# Side-chain changes in a minibinder against a bacterial GNAT acetyltransferase

The target, a bacterial GNAT family N-acetyltransferase, has the sequence: MRTAVPSDYEAIAAVADEWWGRPVLAALPRLFLDHFHTTSLVAESPSGMVGFLVGFGSPSQPWRAYVHFVAVAPQARRTGLARRLYDTFIDRMRAEGRTTITAITSPGNSASIAFHQALGFTVSGPVTGYDGPGTQRILFERRLF

The starting 73-residue minibinder has the sequence: MSEKEKRFEELKREFQEAQDEVAARIRAAGDVDEAEEIAFSSATEMSRDLWYEFAELAEEFGEDFSASSFYSV

Folding the sequences together gives this model.
Amino acid sequence: MRTAVPSDYEAIAAVADEWWGRPVLAALPRLFLDHFHTTSLVAESPSGMVGFLVGFGSPSQPWRAYVHFVAVAPQARRTGLARRLYDTFIDRMRAEGRTTITAITSPGNSASIAFHQALGFTVSGPVTGYDGPGTQRILFERRLF
Amino acid sequence: MSEKEKRFEELKREFQEAQDEVAARIRAAGDVDEAEEIAFSSATEMSRDLWYEFAELAEEFGEDFSASSFYSV
């Protein structure tokens, strides 16, 4: 497992929709790698990239970290890779003095909600108007202590 | 209701049903490793073509389909 670099965007963009089986790339514009690669992760095998996590410590809320995106290649599933990506990110955020990790999802993403609960996140919301009128978001939160 | 609106409502129902089935399987998992396997394996349960169709219809009807569904697993 290694720290991401800005040029990892090309490899990520080439696989994101395929690995998820749906159109997710629009949620991951290049800016996330350009600005937040130093706290983001790439998992590699001899055959190439097998997973990634895009996340960062909040620049305005010193206690908070945020996970934006996690993905695992089909061949690396059943290996605990997503959990290891999260654990590595959490260790780095603790080292930065962050006390809370957060993420968000849509209310209809029941699978993500159940998965994050299994990882020990608490769930709140839905928050109405989060991204403007007519939007709703579920909030995930986990204390890092 | 137009044919496009009927199709959009049908896909919303189908996606929600699929998501709820996966969530139930995750909650029934015996440990975190099994929960992870189910969560990431479910990414292929709906066809990519249906996801693209749903995304186009959501944009057309001005509904917030899922900006946040792309922010985490």

The site spans the target's W20 to P23 segment, the loop and helix from R77 to R83, and the stretch from G108 to L119, together with neighbouring strands. The binder covers it with three helices and a C-terminal loop. All structures and effects described here are computed predictions, not measurements. Each design makes two changes to the baseline, the best binder so far.

## The second helix and the C-terminal loop

The first design combines E37->D and S68->E. E37 forms a salt bridge with the target's R78, and S68 makes a backbone hydrogen bond to the target's T105. Predicted affinity increases, and both changes enter the baseline. D37 keeps the salt bridge with a shorter side chain, E68 has no persistent contact, and the binder's F70 now meets the target's R22. These contacts do not clearly explain the gain.

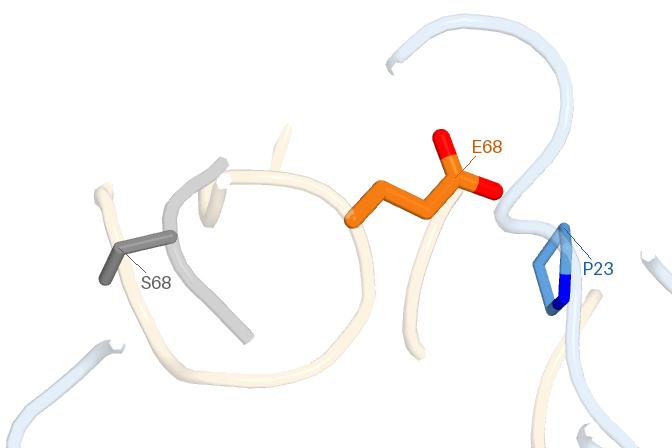
S68->E near the target's P23, with the old binder laid onto the new pose; in close-ups, old side chains are gray, new ones orange and target residues blue. Dashes in these pictures mark polar contacts in a single prediction; the text goes by what most predictions agree on, which may be fewer bonds.

S66->Q and E68->M replace two loop residues that lack stable contacts. The prediction is essentially unchanged, so the baseline stays. Q66 hydrogen-bonds to the backbone of the target's P23 and lies against V24 and A26, while M68 grazes the target's S106. The binder's D64 and Y71 lose packing, which may cancel any benefit.

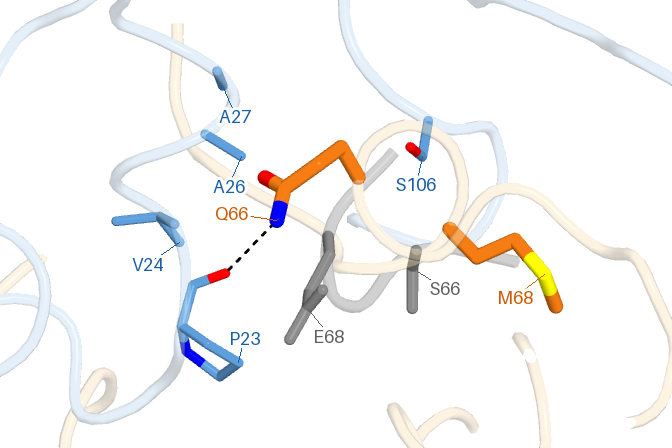
S66->Q and E68->M with the target's P23, V24, A26, A27 and S106, the old binder laid onto the new pose.

## Contacts with the target's helices and strands

The next design carries I26->S and V73->A. I26 rests on the target's A111 and A114, while V73 sits against the target's V67, A103 and F140 and makes a backbone hydrogen bond to S112. It scores far below the baseline in the prediction, and no reliable binding pose emerges. Both changes remove nonpolar bulk, plausibly leaving two hydrophobic patches underfilled.

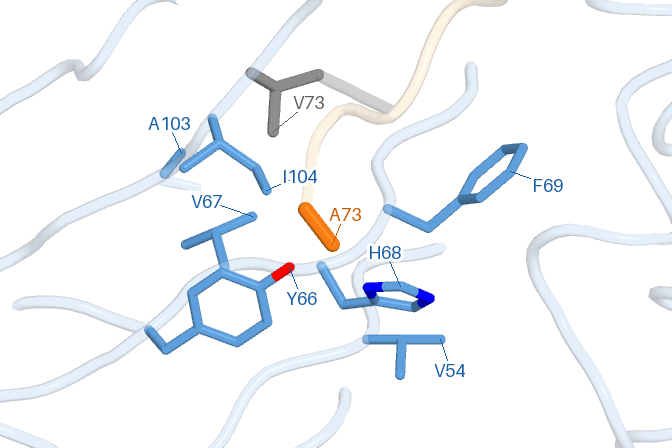
V73->A among the target's V67, A103 and neighbouring residues, the variant laid onto the earlier design's pose.

E36->Y and D37->W exchange two acids for aromatics. E36 hydrogen-bonds to the backbone of the target's L81, A82 and R83, and D37 pairs with the target's R78. Predicted affinity decreases sharply. Both rings find surfaces to lie on, with Y36 reaching the target's L119, but the hydrogen bonds and salt bridge disappear. A carboxylate suits the free backbone amides at the start of a helix, and ring packing probably cannot replace it.

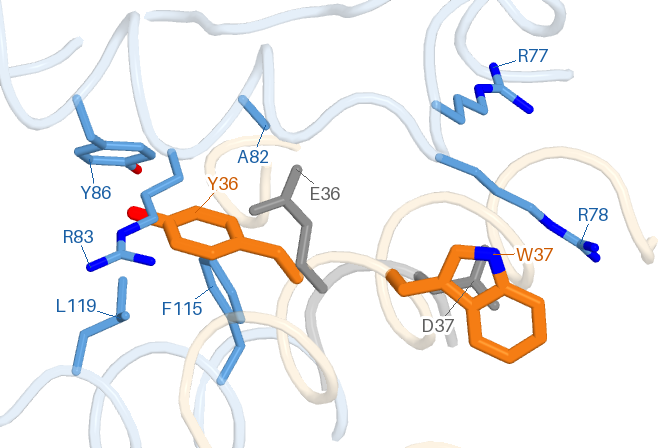
E36->Y and D37->W beside the target's R78, A82, R83, F115 and L119.

## The third helix and the edges of the site

R48->T alters a residue lying on the target's G21, and D64->E lengthens one that touches the target's T135 and forms a salt bridge with R137. The pair is computed to be unfavorable. T48 still reaches G21, but E64 loses both partners. The broken salt bridge is the likelier cause, suggesting that an acid's length matters here as well as its charge.

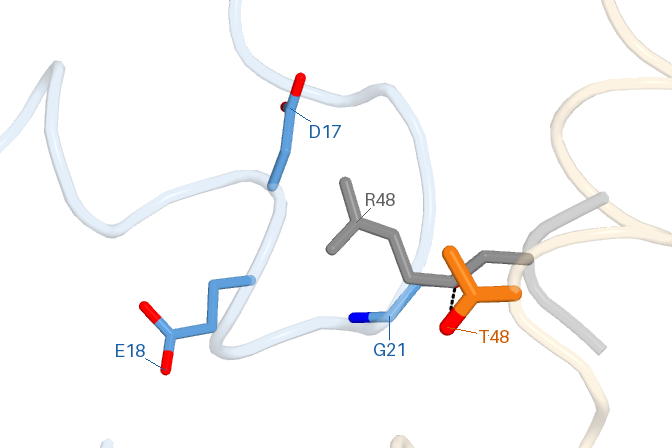
R48->T near the target's D17, E18 and G21.

In the design with Q16->V and S41->Q, the outgoing Q16 hydrogen-bonds to the target's G108 backbone and to S110, whereas S41 only brushes the target's R77. This design comes out far behind in the prediction, with its placement uncertain. Valine cannot form side-chain hydrogen bonds, which may account for the loss, although the larger Q41 could also interfere.

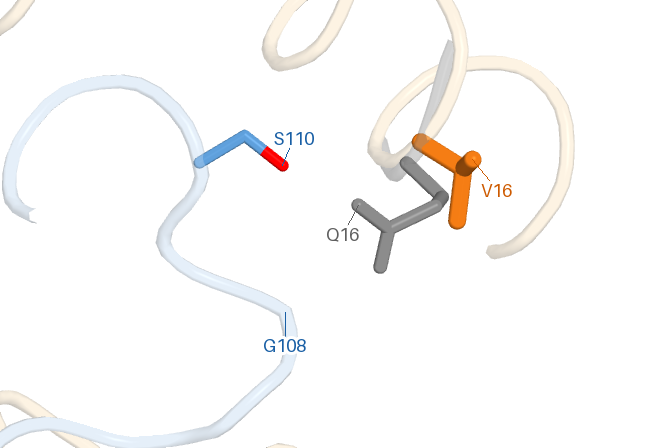
Q16->V beside the target's G108 and S110.

D37->L replaces the salt-bridge partner of the target's R78, and A67->V enlarges a residue in marginal contact with the target's P23. A large decrease in predicted affinity follows. L37 still lies against R78 but offers no charge, and V67 has no lasting contact. As with tryptophan at position 37, nonpolar contact seems a poor substitute for the ion pair.

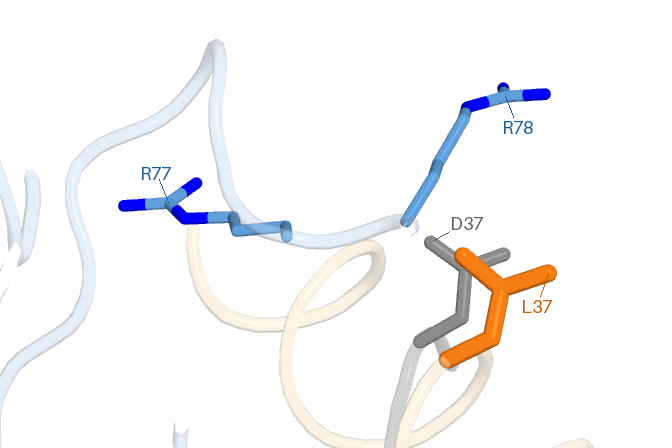
D37->L beside the target's R77 and R78.

## The first helix and the target's S110 to Q117

I26->F puts a ring where isoleucine meets the target's A111 and A114, and R48->K changes the residue over the target's G21. The result is computed to be strongly unfavorable, and the complex cannot be modelled with confidence. Serine and phenylalanine at position 26 both appear in such designs, suggesting a space fitted to a medium aliphatic side chain, though neither is tested alone.

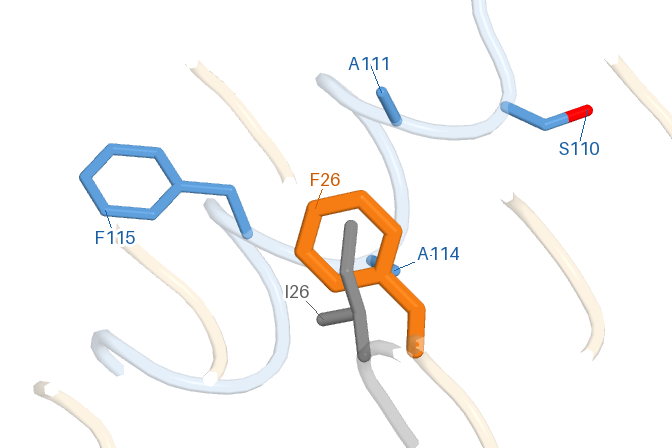
I26->F facing the target's S110, A111, A114 and F115.

R27->I comes with F70->T. R27 lies on the target's A114 and hydrogen-bonds to Q117, and F70 rests against the target's R22. Predicted affinity decreases. I27 just reaches A114, and T70 only skims the target's F69, I104 and T105. Both replacements are smaller, and either the lost hydrogen bond or the lost packing could be responsible.

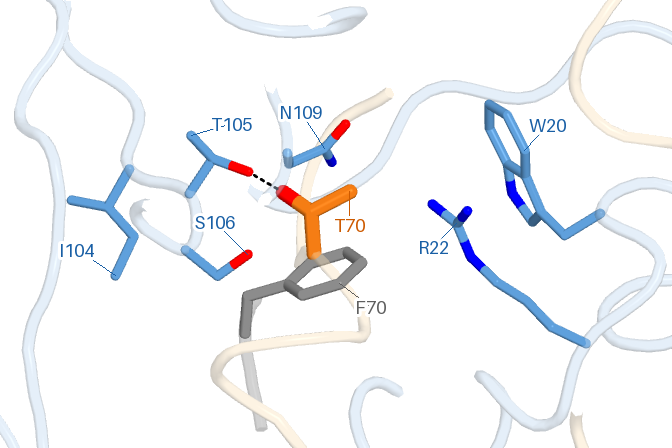
F70->T among the target's W20, R22, I104, T105, S106 and N109.

A23->L and M46->A affect an alanine set against the target's S110 and a methionine that scarcely meets the target's G21. The prediction puts this design far below the baseline and yields no dependable pose. Leucine may be too large where the helices approach closely, though removing methionine could also disturb the binder's own fold.

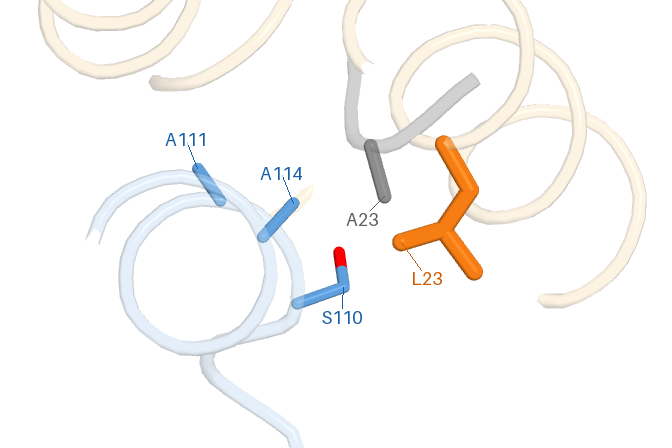
A23->L facing the target's S110, A111 and A114.

## The central surface around the target's W20 and F115

F40->L is paired with E68->F. F40 contacts the target's V72, R77, A82 and F115, with a backbone hydrogen bond to R77, while E68 has no regular partner. Predicted affinity decreases substantially. L40 retains V72 and R77 but no longer reaches A82 or F115, and F68 merely grazes the target's S106. Incomplete filling of the phenylalanine's pocket is the more likely explanation.

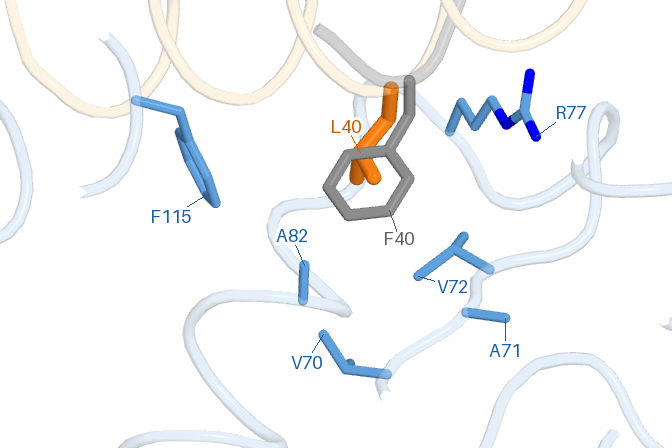
F40->L among the target's V70, A71, V72, R77, A82 and F115.

D20->N changes a hydrogen-bond partner of the target's S110, and Y52->D removes a ring that lies on the target's P23 and hydrogen-bonds to D17. The design scores about level with the baseline in the prediction and is not retained. N20 keeps its hydrogen bond, so charge seems dispensable there. D52 hardly reaches P23, but the binder's R48 gains a salt bridge with the target's D17, perhaps compensating.

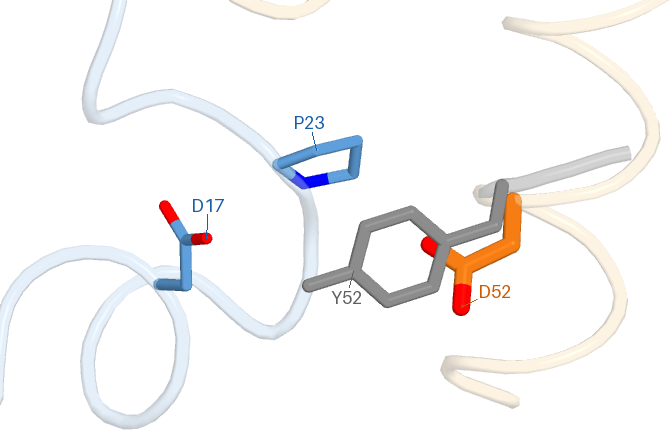
Y52->D near the target's D17 and P23.

D37->R reverses the charge facing the target's R78, while F40->Y adds a hydroxyl to the ring lying between the target's V72, A82 and F115. Together they are computed to be highly unfavorable. R37 touches R78 without a salt bridge, and Y40 loses V72. Like charges and a hydroxyl in a largely nonpolar pocket could each contribute. Every design that removes the acid at 37 falls far behind, although always with a second change.

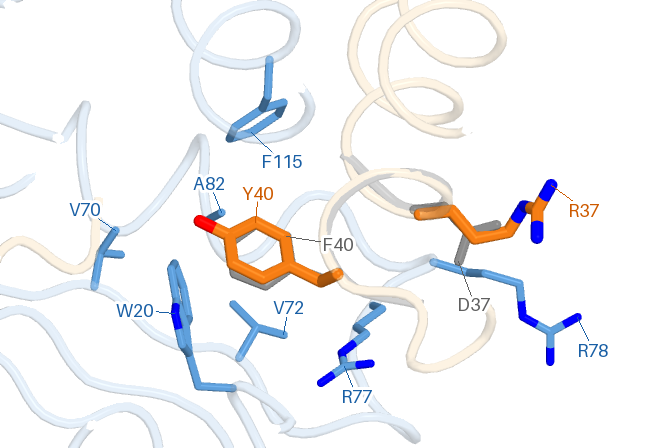
F40->Y and D37->R with the target's W20, V72, R77, R78, A82 and F115.

A39->W and A43->L enlarge alanines that touch the target's F115 and W20, respectively. This design comes out ahead in the prediction and becomes the baseline. W39 contacts the target's W20, A111, S112, F115 and H116, and L43 lies against W20. The binder's Q19 and D20 gain backbone hydrogen bonds to the target's S110, although Q16 loses its bond to that serine and F40 leaves F115. The larger side chains probably fill an aromatic-lined space that the alanines leave open.

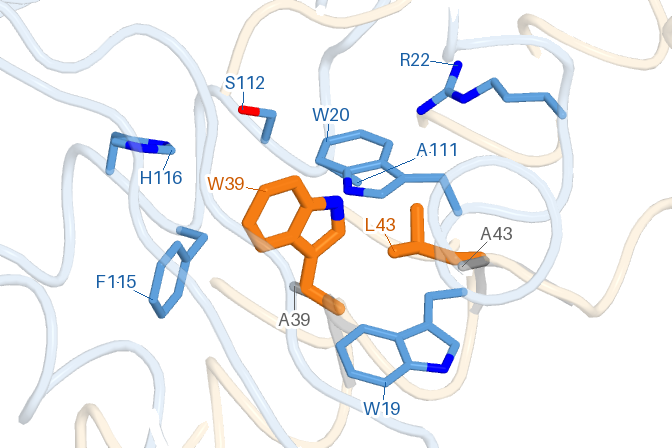
A39->W and A43->L among the target's W19, W20, R22, A111, S112, F115 and H116.

Q16->F replaces the glutamine bonded to the target's G108 backbone, and L43->A shortens the residue on the target's W20. Predicted affinity decreases steeply. F16 touches G108 without a hydrogen bond, A43 has no sustained contact, and the newly gained backbone bonds to the target's S110 vanish. W39 is thus not enough in this setting, but the loss cannot be divided between positions 16 and 43.

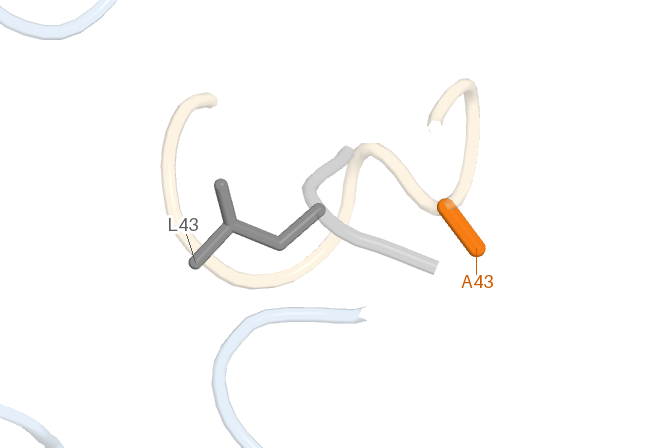
L43->A, with the old binder laid onto the new pose and no target residue close enough to be drawn.

A23->S adds a hydroxyl next to the target's S110, and E68->K reverses the charge of a residue with no steady partner. Predicted affinity is about the same, and the baseline stands. S23 adds a hydrogen bond to the S110 backbone, while K68 remains unengaged. Position 23 appears to accept a small side chain, whether polar or not.

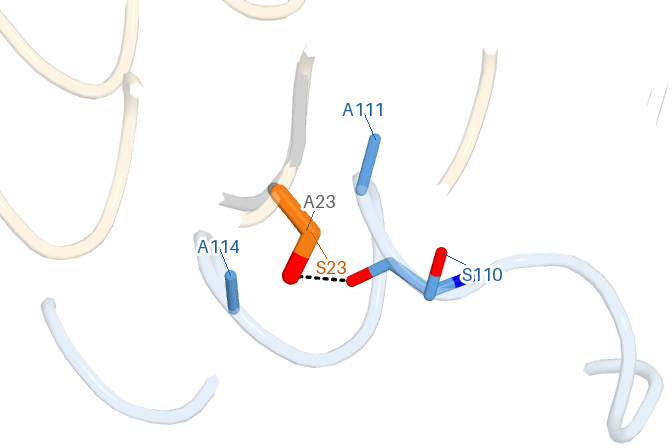
A23->S facing the target's S110, A111 and A114.

## The interface as a whole

The best design carries E37->D, A39->W, A43->L and S68->E. It scores far above the starting binder in the prediction, and its interface is modelled with confidence.

Its sequence is: MSEKEKRFEELKREFQEAQDEVAARIRAAGDVDEAEDIWFSSLTEMSRDLWYEFAELAEEFGEDFSAESFYSV

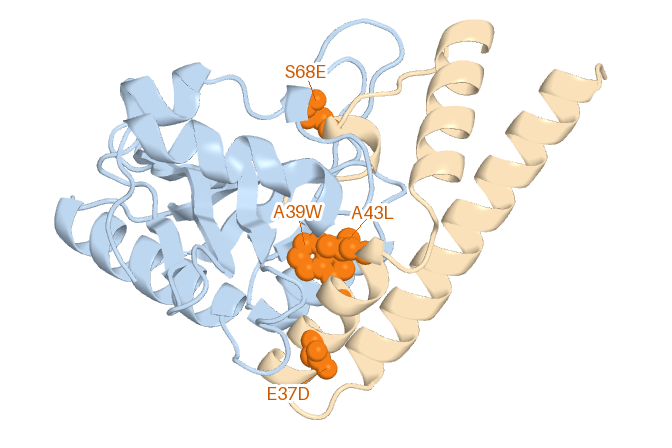
The final complex, with the target pale blue, the binder pale orange and side chains that differ from the start as orange spheres.

Because the changes come in pairs, preferences at single positions are inferences. The predictions favor a large hydrophobic centre on the binder: W39 and L43 against the target's W20, with W39 also reaching F115, and F40 against the target's V72 and A82. They also favor medium aliphatic residues at binder positions 26 and 73, and a small residue at 23.

Around this centre, the favored polar contacts are E36 to the target's L81 to R83 backbone, an acid at 37 to the target's R78, D64 to the target's R137, Q16 to the target's G108 and R27 to the target's Q117. Binder positions 20, 52, 66 and 68 appear more tolerant. The predictions argue against replacing the polar anchors with hydrophobic residues, placing a positive charge opposite the target's R78, shrinking the nonpolar contacts, or adding bulk at binder positions 23 and 26.